The target is tropinone reductase I from Pentapetalae: MTALVTGGTRGIGHAVVEELAELGATVYTCSRNEEALNKCLQEWSVKGFKVNGCVCDVSSRPQRVKLIQNVSSAFHGKLNILVSSITPM

The starting antibody Fv, with its heavy chain (HC) and light chain (LC) each numbered sequentially: VH: EVQLVESGGGLIQPGGSLRLSCSASEFIPGSSLQTWVRQAPGKGLEWVSIIYGGGNTVYADSVKGRFSISRDDSRNTLYLQMNSLRAEDTAVYYCARLYLTPTPSGGIDYTLIWGQGTMVTVSS VL: QSALTQPPSASGSPGQSVTISCTGTRSDVRDLDYLSWYQQHPGKAPKLIISEASNRQSGVPARFSGSKSGNRASLTVSGLQTEDEADYYCSSDPDLDKVGVFGTGTKVTVL

A model of the two together, with the target as the first chain:
Amino acid sequence: MTALVTGGTRGIGHAVVEELAELGATVYTCSRNEEALNKCLQEWSVKGFKVNGCVCDVSSRPQRVKLIQNVSSAFHGKLNILVSSITPM
Amino acid sequence: EVQLVESGGGLIQPGGSLRLSCSASEFIPGSSLQTWVRQAPGKGLEWVSIIYGGGNTVYADSVKGRFSISRDDSRNTLYLQMNSLRAEDTAVYYCARLYLTPTPSGGIDYTLIWGQGTMVTVSS
Amino acid sequence: QSALTQPPSASGSPGQSVTISCTGTRSDVRDLDYLSWYQQHPGKAPKLIISEASNRQSGVPARFSGSKSGNRASLTVSGLQTEDEADYYCSSDPDLDKVGVFGTGTKVTVL
Repeated sequence: MTALVTGGTRGIGHAVVEELAELGATVYTCSRNEEALNKCLQEWSVKGFKVNGCVCDVSSRPQRVKLIQNVSSAFHGKLNILVSSITPM
Repeated sequence: EVQLVESGGGLIQPGGSLRLSCSASEFIPGSSLQTWVRQAPGKGLEWVSIIYGGGNTVYADSVKGRFSISRDDSRNTLYLQMNSLRAEDTAVYYCARLYLTPTPSGGIDYTLIWGQGTMVTVSS
Repeated sequence: QSALTQPPSASGSPGQSVTISCTGTRSDVRDLDYLSWYQQHPGKAPKLIISEASNRQSGVPARFSGSKSGNRASLTVSGLQTEDEADYYCSSDPDLDKVGVFGTGTKVTVL
């Protein structure tokens, strides 16, 4: 099971990432804040969660396009679950 | 539809203790973010405490050292132990839980589901 | 004093638009990327309607929209209906080391 969770380094988005990963999902996430993202990815790795991510400002269409490309590459084109999506414009 | 129900509120004197409970009407698998939010009569909302799916807990400064959030996943129940109660703790206490919902397009959205609230009155 | 300030009230006639502001007054809440809006009808629990400043929750009518600029977020209710009469709160999302902060609240009246 593969999932994309936008805004996963803080608050409710972080809780969504952890719940999906605990249920066995492979999760990809993003954040505008590179330092926060790297910290979360390291903490999740220590917990044995399968979480990857990239820096992305989801209010930016070019960055959303790049995010989807990164996700497609990471999941070999198999995304099962999308959480907190922002529709491309 | 899954519903949350709070219980354990009531009238208590300053310095006393109460334990609030929050039960779900159906079993919800997994460990989710759960929280207590309070509202003093005629006043705004205030976050009180959060327990994350991994067990980490966070408290508002106004309740640190006095309140303790916990859960029993086998009973699908959230608790708030409130000690050393003060008049300013008088409020309706709501529980809420992160809840993942399927979308028509085959994805997942999230929301918070809420209880109806239980009244805690701290008065001499 | 709350670090998220809202006007105490707003009103409109049916079919009109109402916009509610939420302004961060301290550095720790001025980043509104993780700001949410809650609706609360009298005697009821709050309901999350907008997350991440502009992400409308499932089941929330499209007439509700959120935006942000700088340290200010806005909730707009277009096509105002009588059931939209409620209290509205913005809130910073809780974080791993702190709870969130609710705004001061706005009572919306439908005339």

Every structure here is modeled, and every verdict on binding is predicted from those models rather than measured.

What happens when LC D93A removes a carboxylate from CDR-L3?

Prediction: Essentially no change. LC Asp93 only brushes target Arg10, Gly11 and Ile12, while alanine hydrogen-bonds to Arg10 through its backbone. New HC contacts with target His14 and Glu18 may offset lost LC contacts, including a salt bridge to target Arg32. The starting design remains the template, the best so far on which each candidate is built.

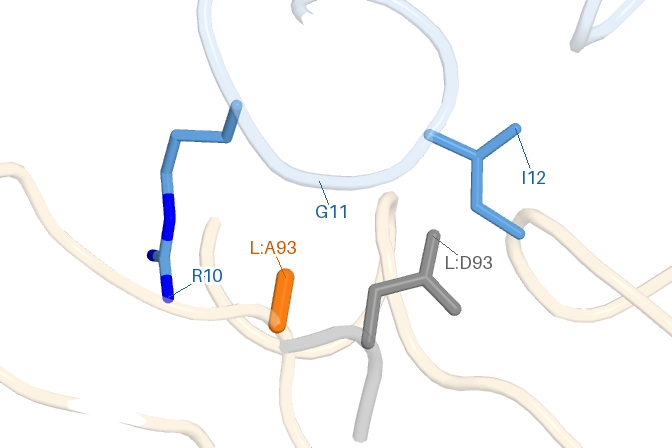
LC D93A beside target Arg10, Gly11 and Ile12, with the old side chain gray, the new one orange and target residues blue. Dashes in these pictures mark polar contacts in a single prediction; some don't hold up in repeat predictions, and the text doesn't count them.

How does HC Y110I/LC P94E, which alters both CDR3 loops, fare?

Prediction: It brings a predicted loss. In the template, HC Tyr110 rests against the hydrophobic target residues Ile12, Val16 and Val83, and LC Pro94 shares a backbone hydrogen bond with target Gly11. The candidate has no reliably modeled placement, so neither mutation can be singled out.

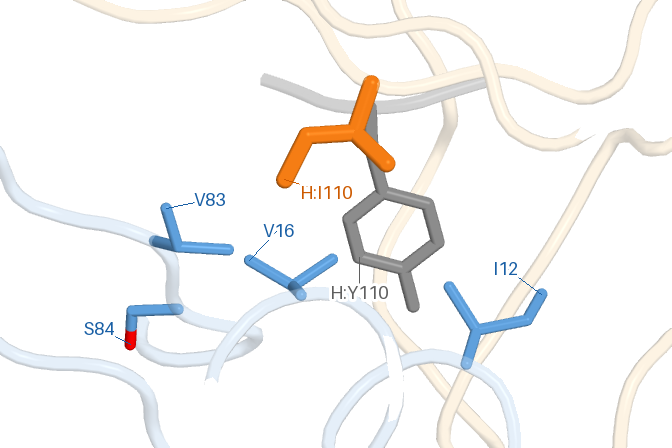
HC Y110I with target Ile12, Val16, Val83 and Ser84.

What about HC Y110Q on its own?

Prediction: Again a predicted loss. The model is too uncertain to show glutamine's contacts, but a flexible polar amide is plausibly a poor substitute for an aromatic ring on this hydrophobic patch.

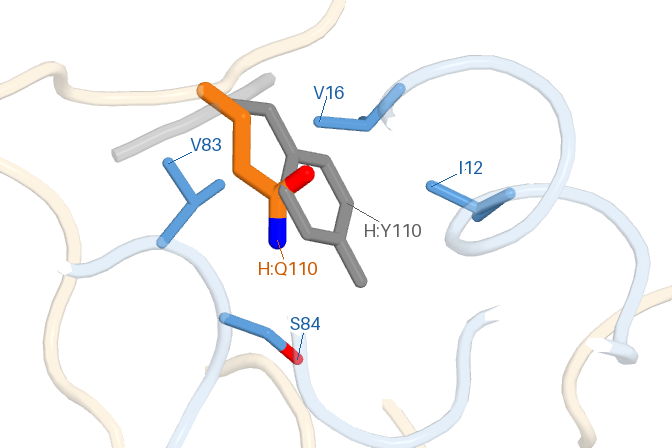
HC Y110Q near target Ile12, Val16, Val83 and Ser84.

What follows from HC S32F/LC L96R, which puts a ring in CDR-H1 and a positive charge in CDR-L3?

Prediction: A loss is predicted. In the template, HC Ser32 hydrogen-bonds to target Glu19, and LC Leu96 leans on target His14. Either larger replacement could disturb the fit, but no dependable structure emerges to show how.

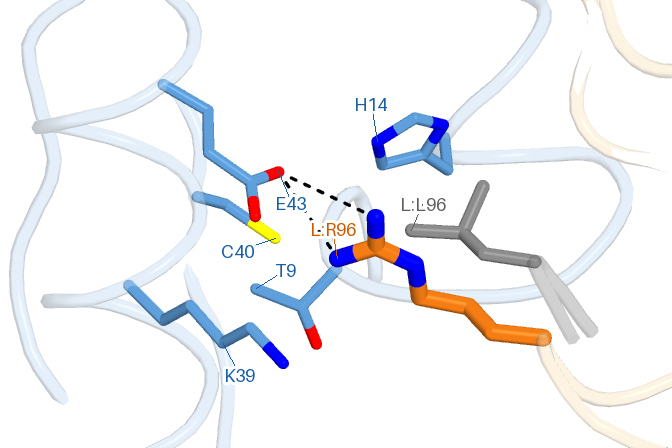
LC L96R with target Thr9, His14, Lys39, Cys40 and Glu43.

And if the pair is HC S32A/LC L96R?

Prediction: Predicted binding holds about level, and the template stays. HC Ala32 fits against target Ala15 and Glu19, hydrogen-bonding to the latter through its backbone. LC Arg96 forms a salt bridge with target Glu43 but approaches the like charge of Lys39, effects that may cancel. Only HC position 32 distinguishes this candidate from the previous one, which points to phenylalanine's bulk as the trouble there.

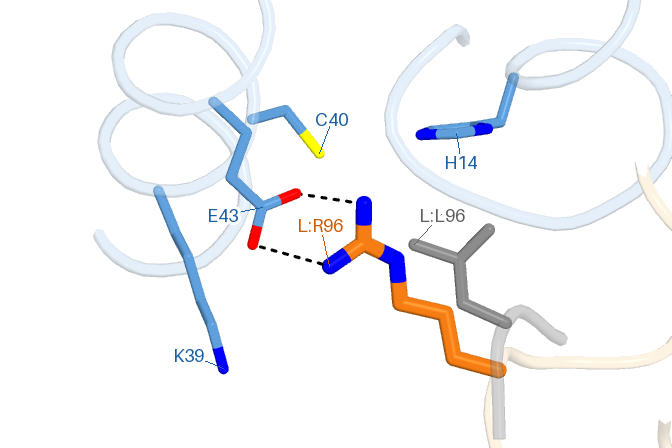
LC L96R among target His14, Lys39, Cys40 and Glu43.

Where does HC G53R/LC E52Y, a mutation in each CDR2 loop, lead?

Prediction: To a large predicted gain. HC Gly53 has no consistent contact, whereas arginine forms a salt bridge with target Glu19 and lies against Glu22, complementing an acidic stretch of helix. LC Glu52 only grazes target Thr6 and Ser84, while tyrosine covers Thr6, Gly7 and Val58, an uncharged surface suited to a ring. Nearby, LC Tyr34 and LC Asn55 gain hydrogen bonds to target Thr9 and Thr6, respectively. The credit cannot be divided, and both mutations enter the template.

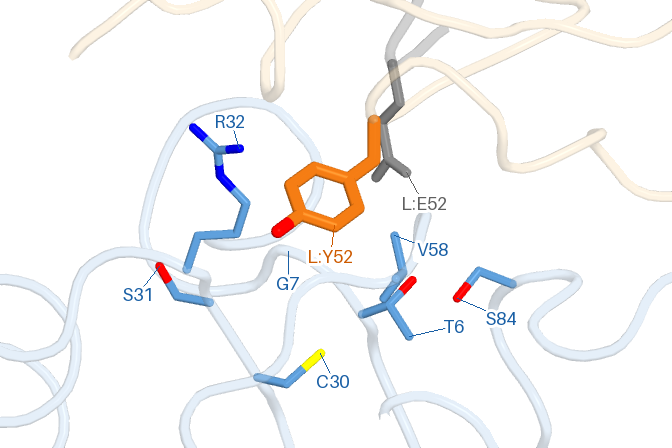
LC E52Y with target residues including Thr6, Gly7, Val58 and Ser84.

What does LC S36D/Y52A do by adding an acid and removing a ring?

Prediction: The predicted loss is large. LC Ala52 gives up tyrosine's contacts with target Thr6, Gly7 and Val58, and LC Asn55 lets go of target Thr6 and Ser84. LC position 36 hardly reaches target Ile12 as either serine or aspartate. The missing ring is the more visible explanation, though the added charge may also cost something.

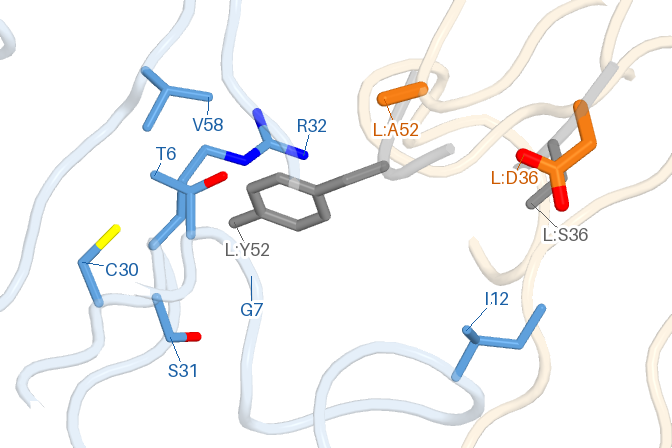
LC S36D/Y52A with target residues including Thr6, Gly7, Ile12 and Val58.

How about LC D33E/Y52L, pairing a longer acid with an aliphatic side chain?

Prediction: This candidate shows a predicted loss. LC Glu33 preserves aspartate's packing and salt bridge with target Arg32. LC Leu52 keeps target Thr6 and Gly7 but misses Val58, and hydrogen bonds from LC Asn55 and LC Asp93 disappear. Leucine may lack the reach of the ring, although the pair does not isolate it.

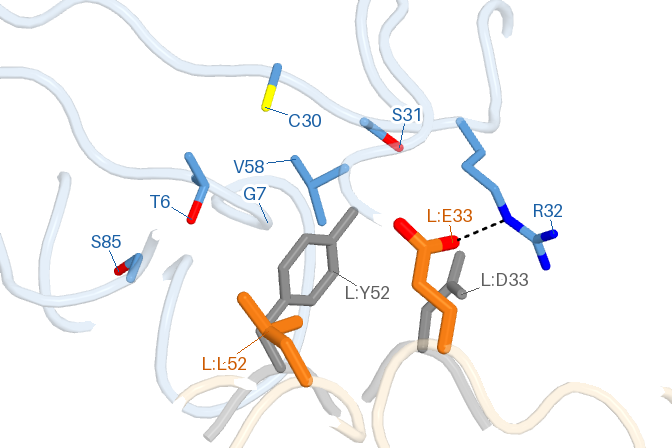
LC D33E/Y52L near target residues including Thr6, Gly7, Arg32 and Val58.

What is the effect of an aromatic ring in CDR-L3, through LC D93F?

Prediction: A loss in predicted binding. In the current template, LC Asp93 sits against target Gly11 and Ile12 and hydrogen-bonds to the Ile12 backbone. Phenylalanine keeps the packing and makes a backbone hydrogen bond to target Arg10, but the antibody shifts, and LC Asp33 loses its salt bridge to target Arg32. Since alanine was tolerated earlier, bulk seems a likelier cause than the missing charge.

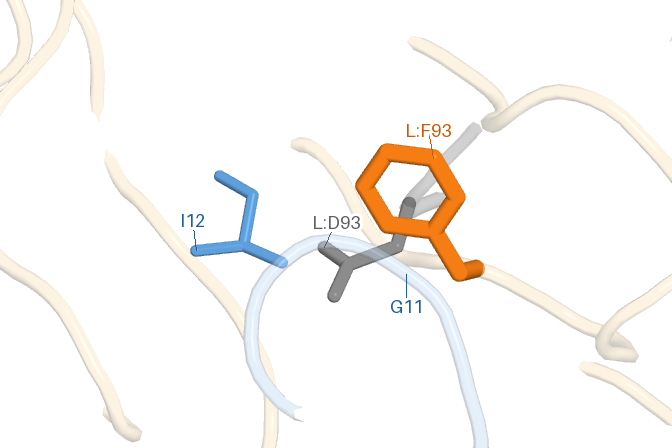
LC D93F beside target Gly11 and Ile12.

What if HC Y110G removes a CDR-H3 side chain altogether?

Prediction: The result is a predicted loss. Glycine scarcely meets target Val16 and Val83 and gives up tyrosine's contact with Ile12. New contacts from HC Ser32 and HC Leu98 to target Glu19 apparently do not compensate. Together with the glutamine candidate, this suggests that the patch needs broad hydrophobic cover.

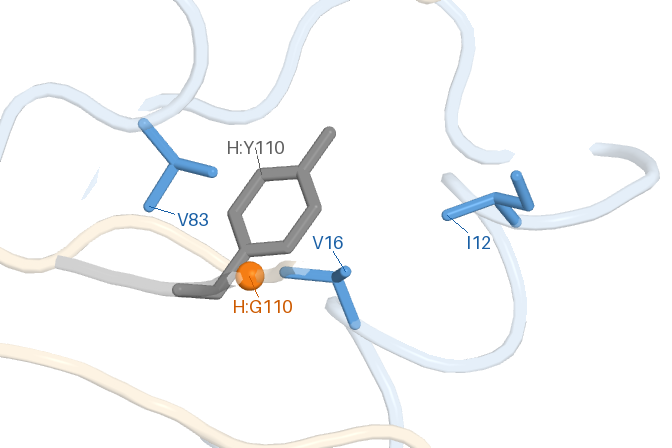
HC Y110G with target Ile12, Val16 and Val83.

How does the design respond to LC Y34F/Q57L, which makes both positions less polar?

Prediction: With a predicted gain, and both mutations join the template. LC Phe34 retains tyrosine's packing against target Gly7 and Arg10 but drops the hydrogen bond to Thr9. LC position 57 makes no lasting target contact before or after. The contacts do not explain the gain.

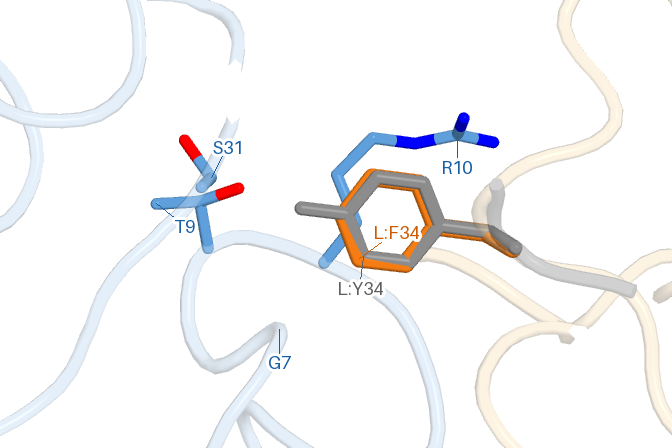
LC Y34F near target Gly7, Thr9, Arg10 and Ser31.

What comes of changing neighbors in CDR-L3 with LC D93W/P94N?

Prediction: A large loss is predicted. LC Trp93 touches target Gly11 but loses aspartate's packing and hydrogen bond with Ile12. LC Asn94 makes a backbone hydrogen bond to target Arg10, where proline only skimmed Gly11. The antibody shifts and picks up other contacts, but LC Asp95 loses its salt bridge to target Arg10. The shift echoes LC D93F and suggests crowding, though removing proline may also loosen the loop.

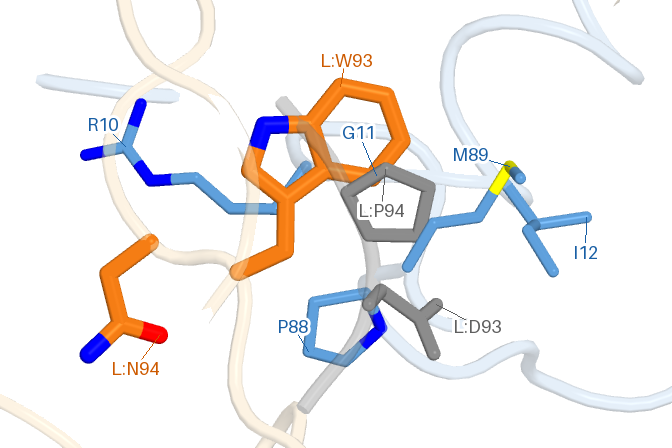
LC D93W/P94N with target residues including Arg10, Gly11 and Ile12.

What does HC Y52R do by trading a CDR-H2 ring for a positive charge?

Prediction: It yields a predicted gain and is carried forward. HC Tyr52 has no stable hold on the target, whereas arginine hydrogen-bonds to target His14, lies along Ala15 and forms a salt bridge with Glu18. HC Ser32 also gains contacts with target Ala15 and Glu19. Arginine's length and charge probably let it engage an acid that tyrosine leaves unpaired.

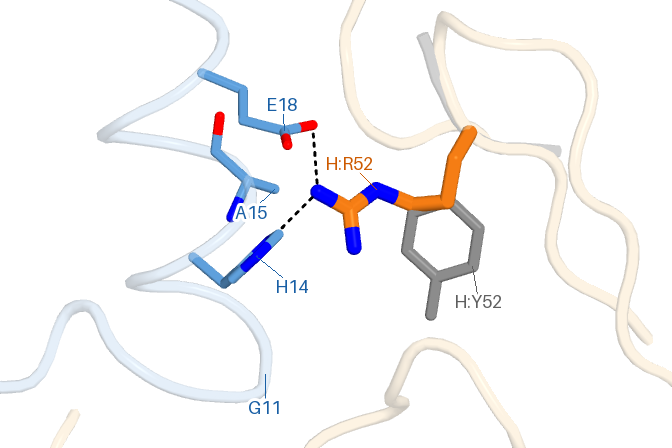
HC Y52R with target Gly11, His14, Ala15 and Glu18.

On the other chain, how does the flexible methionine of LC Y52M compare with tyrosine?

Prediction: The swap gives a predicted loss. Like leucine, methionine reaches target Thr6 and Gly7 but not Val58. This mutation comes alone, so it shows a modeled preference for tyrosine, plausibly because the ring spans the whole patch.

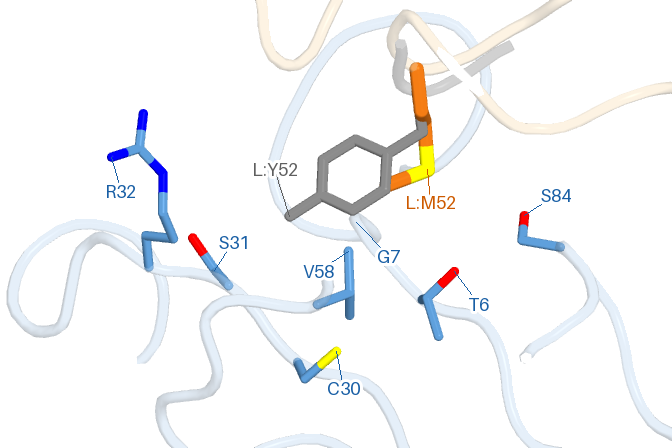
LC Y52M near target residues including Thr6, Gly7 and Val58.

What happens when LC F34Y puts the hydroxyl back?

Prediction: Little changes, and the template keeps phenylalanine. The hydrogen bond to target Thr9 returns, while packing against Gly7 and Arg10 persists. Such a bond may simply replace one to water. The earlier gain from LC Y34F/Q57L therefore cannot safely be credited to removing the hydroxyl; LC Leu57 may matter, but it is never tested alone.

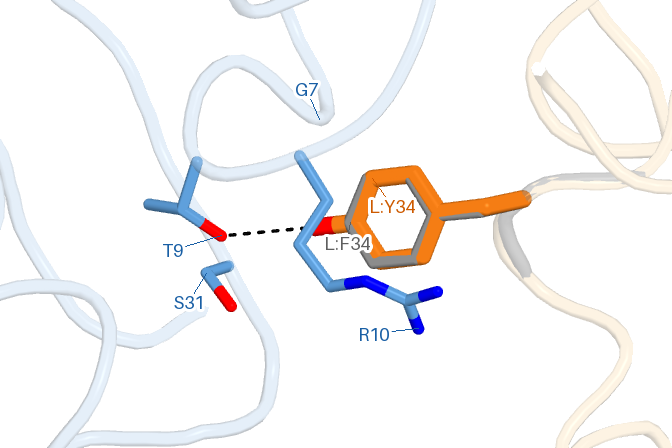
LC F34Y beside target Gly7, Thr9, Arg10 and Ser31.

How does HC D109F/LC S36Y, adding a ring to each chain, turn out?

Prediction: As a large predicted loss. LC Tyr36 presses against target Ile12, which serine only grazed, while HC Phe109 loses aspartate's faint contacts with target Val83, Ser84 and Ser85. Elsewhere, HC Ser32 loses contacts with target Glu19, and HC Arg52 leaves target Ala15. The added bulk may disturb how the loops sit together, with either mutation responsible.

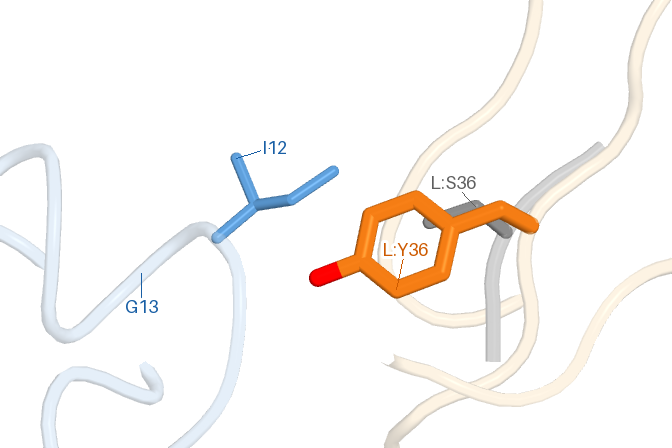
LC S36Y with target Ile12 and Gly13.

What about a larger, nonpolar side chain in CDR-H1, with HC S32L?

Prediction: Here the model predicts a loss. HC Ser32 now nestles against target Ala15 and Glu19 and hydrogen-bonds to both. Leucine keeps only packing against Glu19. With alanine tolerated earlier and phenylalanine disfavored, small size appears to be what permits this close approach to the helix.

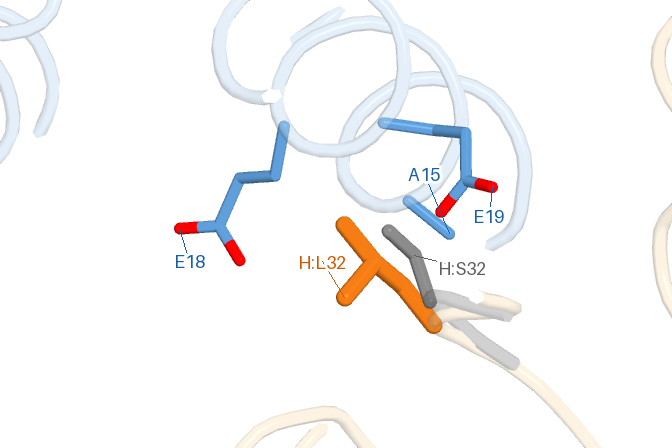
HC S32L near target Ala15, Glu18 and Glu19.

What does HC S31T/LC F34D, a mutation in each CDR1 loop, bring?

Prediction: A predicted loss. HC Thr31 makes a backbone hydrogen bond to target Glu19, which serine hardly reached. LC Asp34 forms a salt bridge with target Arg10 but gives up the ring's contact with Gly7, and LC Asp95 loses its own bridge to that arginine. The new ion pair may merely displace an existing one at the cost of packing, though neither mutation is isolated.

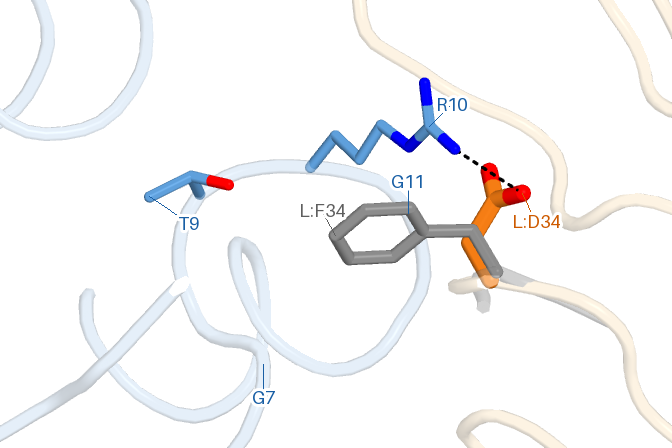
LC F34D with target Gly7, Thr9, Arg10 and Gly11.

The best design overall carries HC Y52R/G53R and LC Y34F/E52Y/Q57L, with a confidently modeled interface and a large predicted gain over the start: VH: EVQLVESGGGLIQPGGSLRLSCSASEFIPGSSLQTWVRQAPGKGLEWVSIIRRGGNTVYADSVKGRFSISRDDSRNTLYLQMNSLRAEDTAVYYCARLYLTPTPSGGIDYTLIWGQGTMVTVSS VL: QSALTQPPSASGSPGQSVTISCTGTRSDVRDLDFLSWYQQHPGKAPKLIISYASNRLSGVPARFSGSKSGNRASLTVSGLQTEDEADYYCSSDPDLDKVGVFGTGTKVTVL

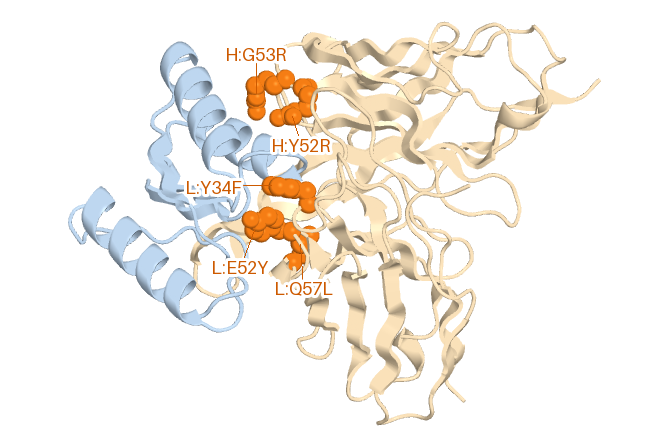
The whole final complex, with the target pale blue, the binder pale orange and side chains that differ from the start as orange spheres.

So what does this target want from a binder? Along its acidic helix, the predictions favor long, positive side chains: HC Arg52 for target Glu18 and, though never tested alone, HC Arg53 for target Glu19 and Glu22. Beside them, they favor a small residue such as HC Ser32. The target's basic residues are met by acids, with LC Asp31 and LC Asp95 at Arg10 and LC Asp33 at Arg32.

On uncharged surfaces, the predictions favor aromatic rings: HC Tyr110 over target Ile12 and Val16, flanked by HC Leu98 and HC Leu100, and LC Tyr52 across target Thr6, Gly7 and Val58. Either phenylalanine or tyrosine serves at LC position 34, against target Gly7 and Arg10.

The predictions argue against replacing those rings with smaller or more flexible side chains, adding bulk at HC position 32 or LC position 93, and placing rings at HC position 109 and LC position 36 together. They favor new contacts that leave the existing packing and salt bridges in place.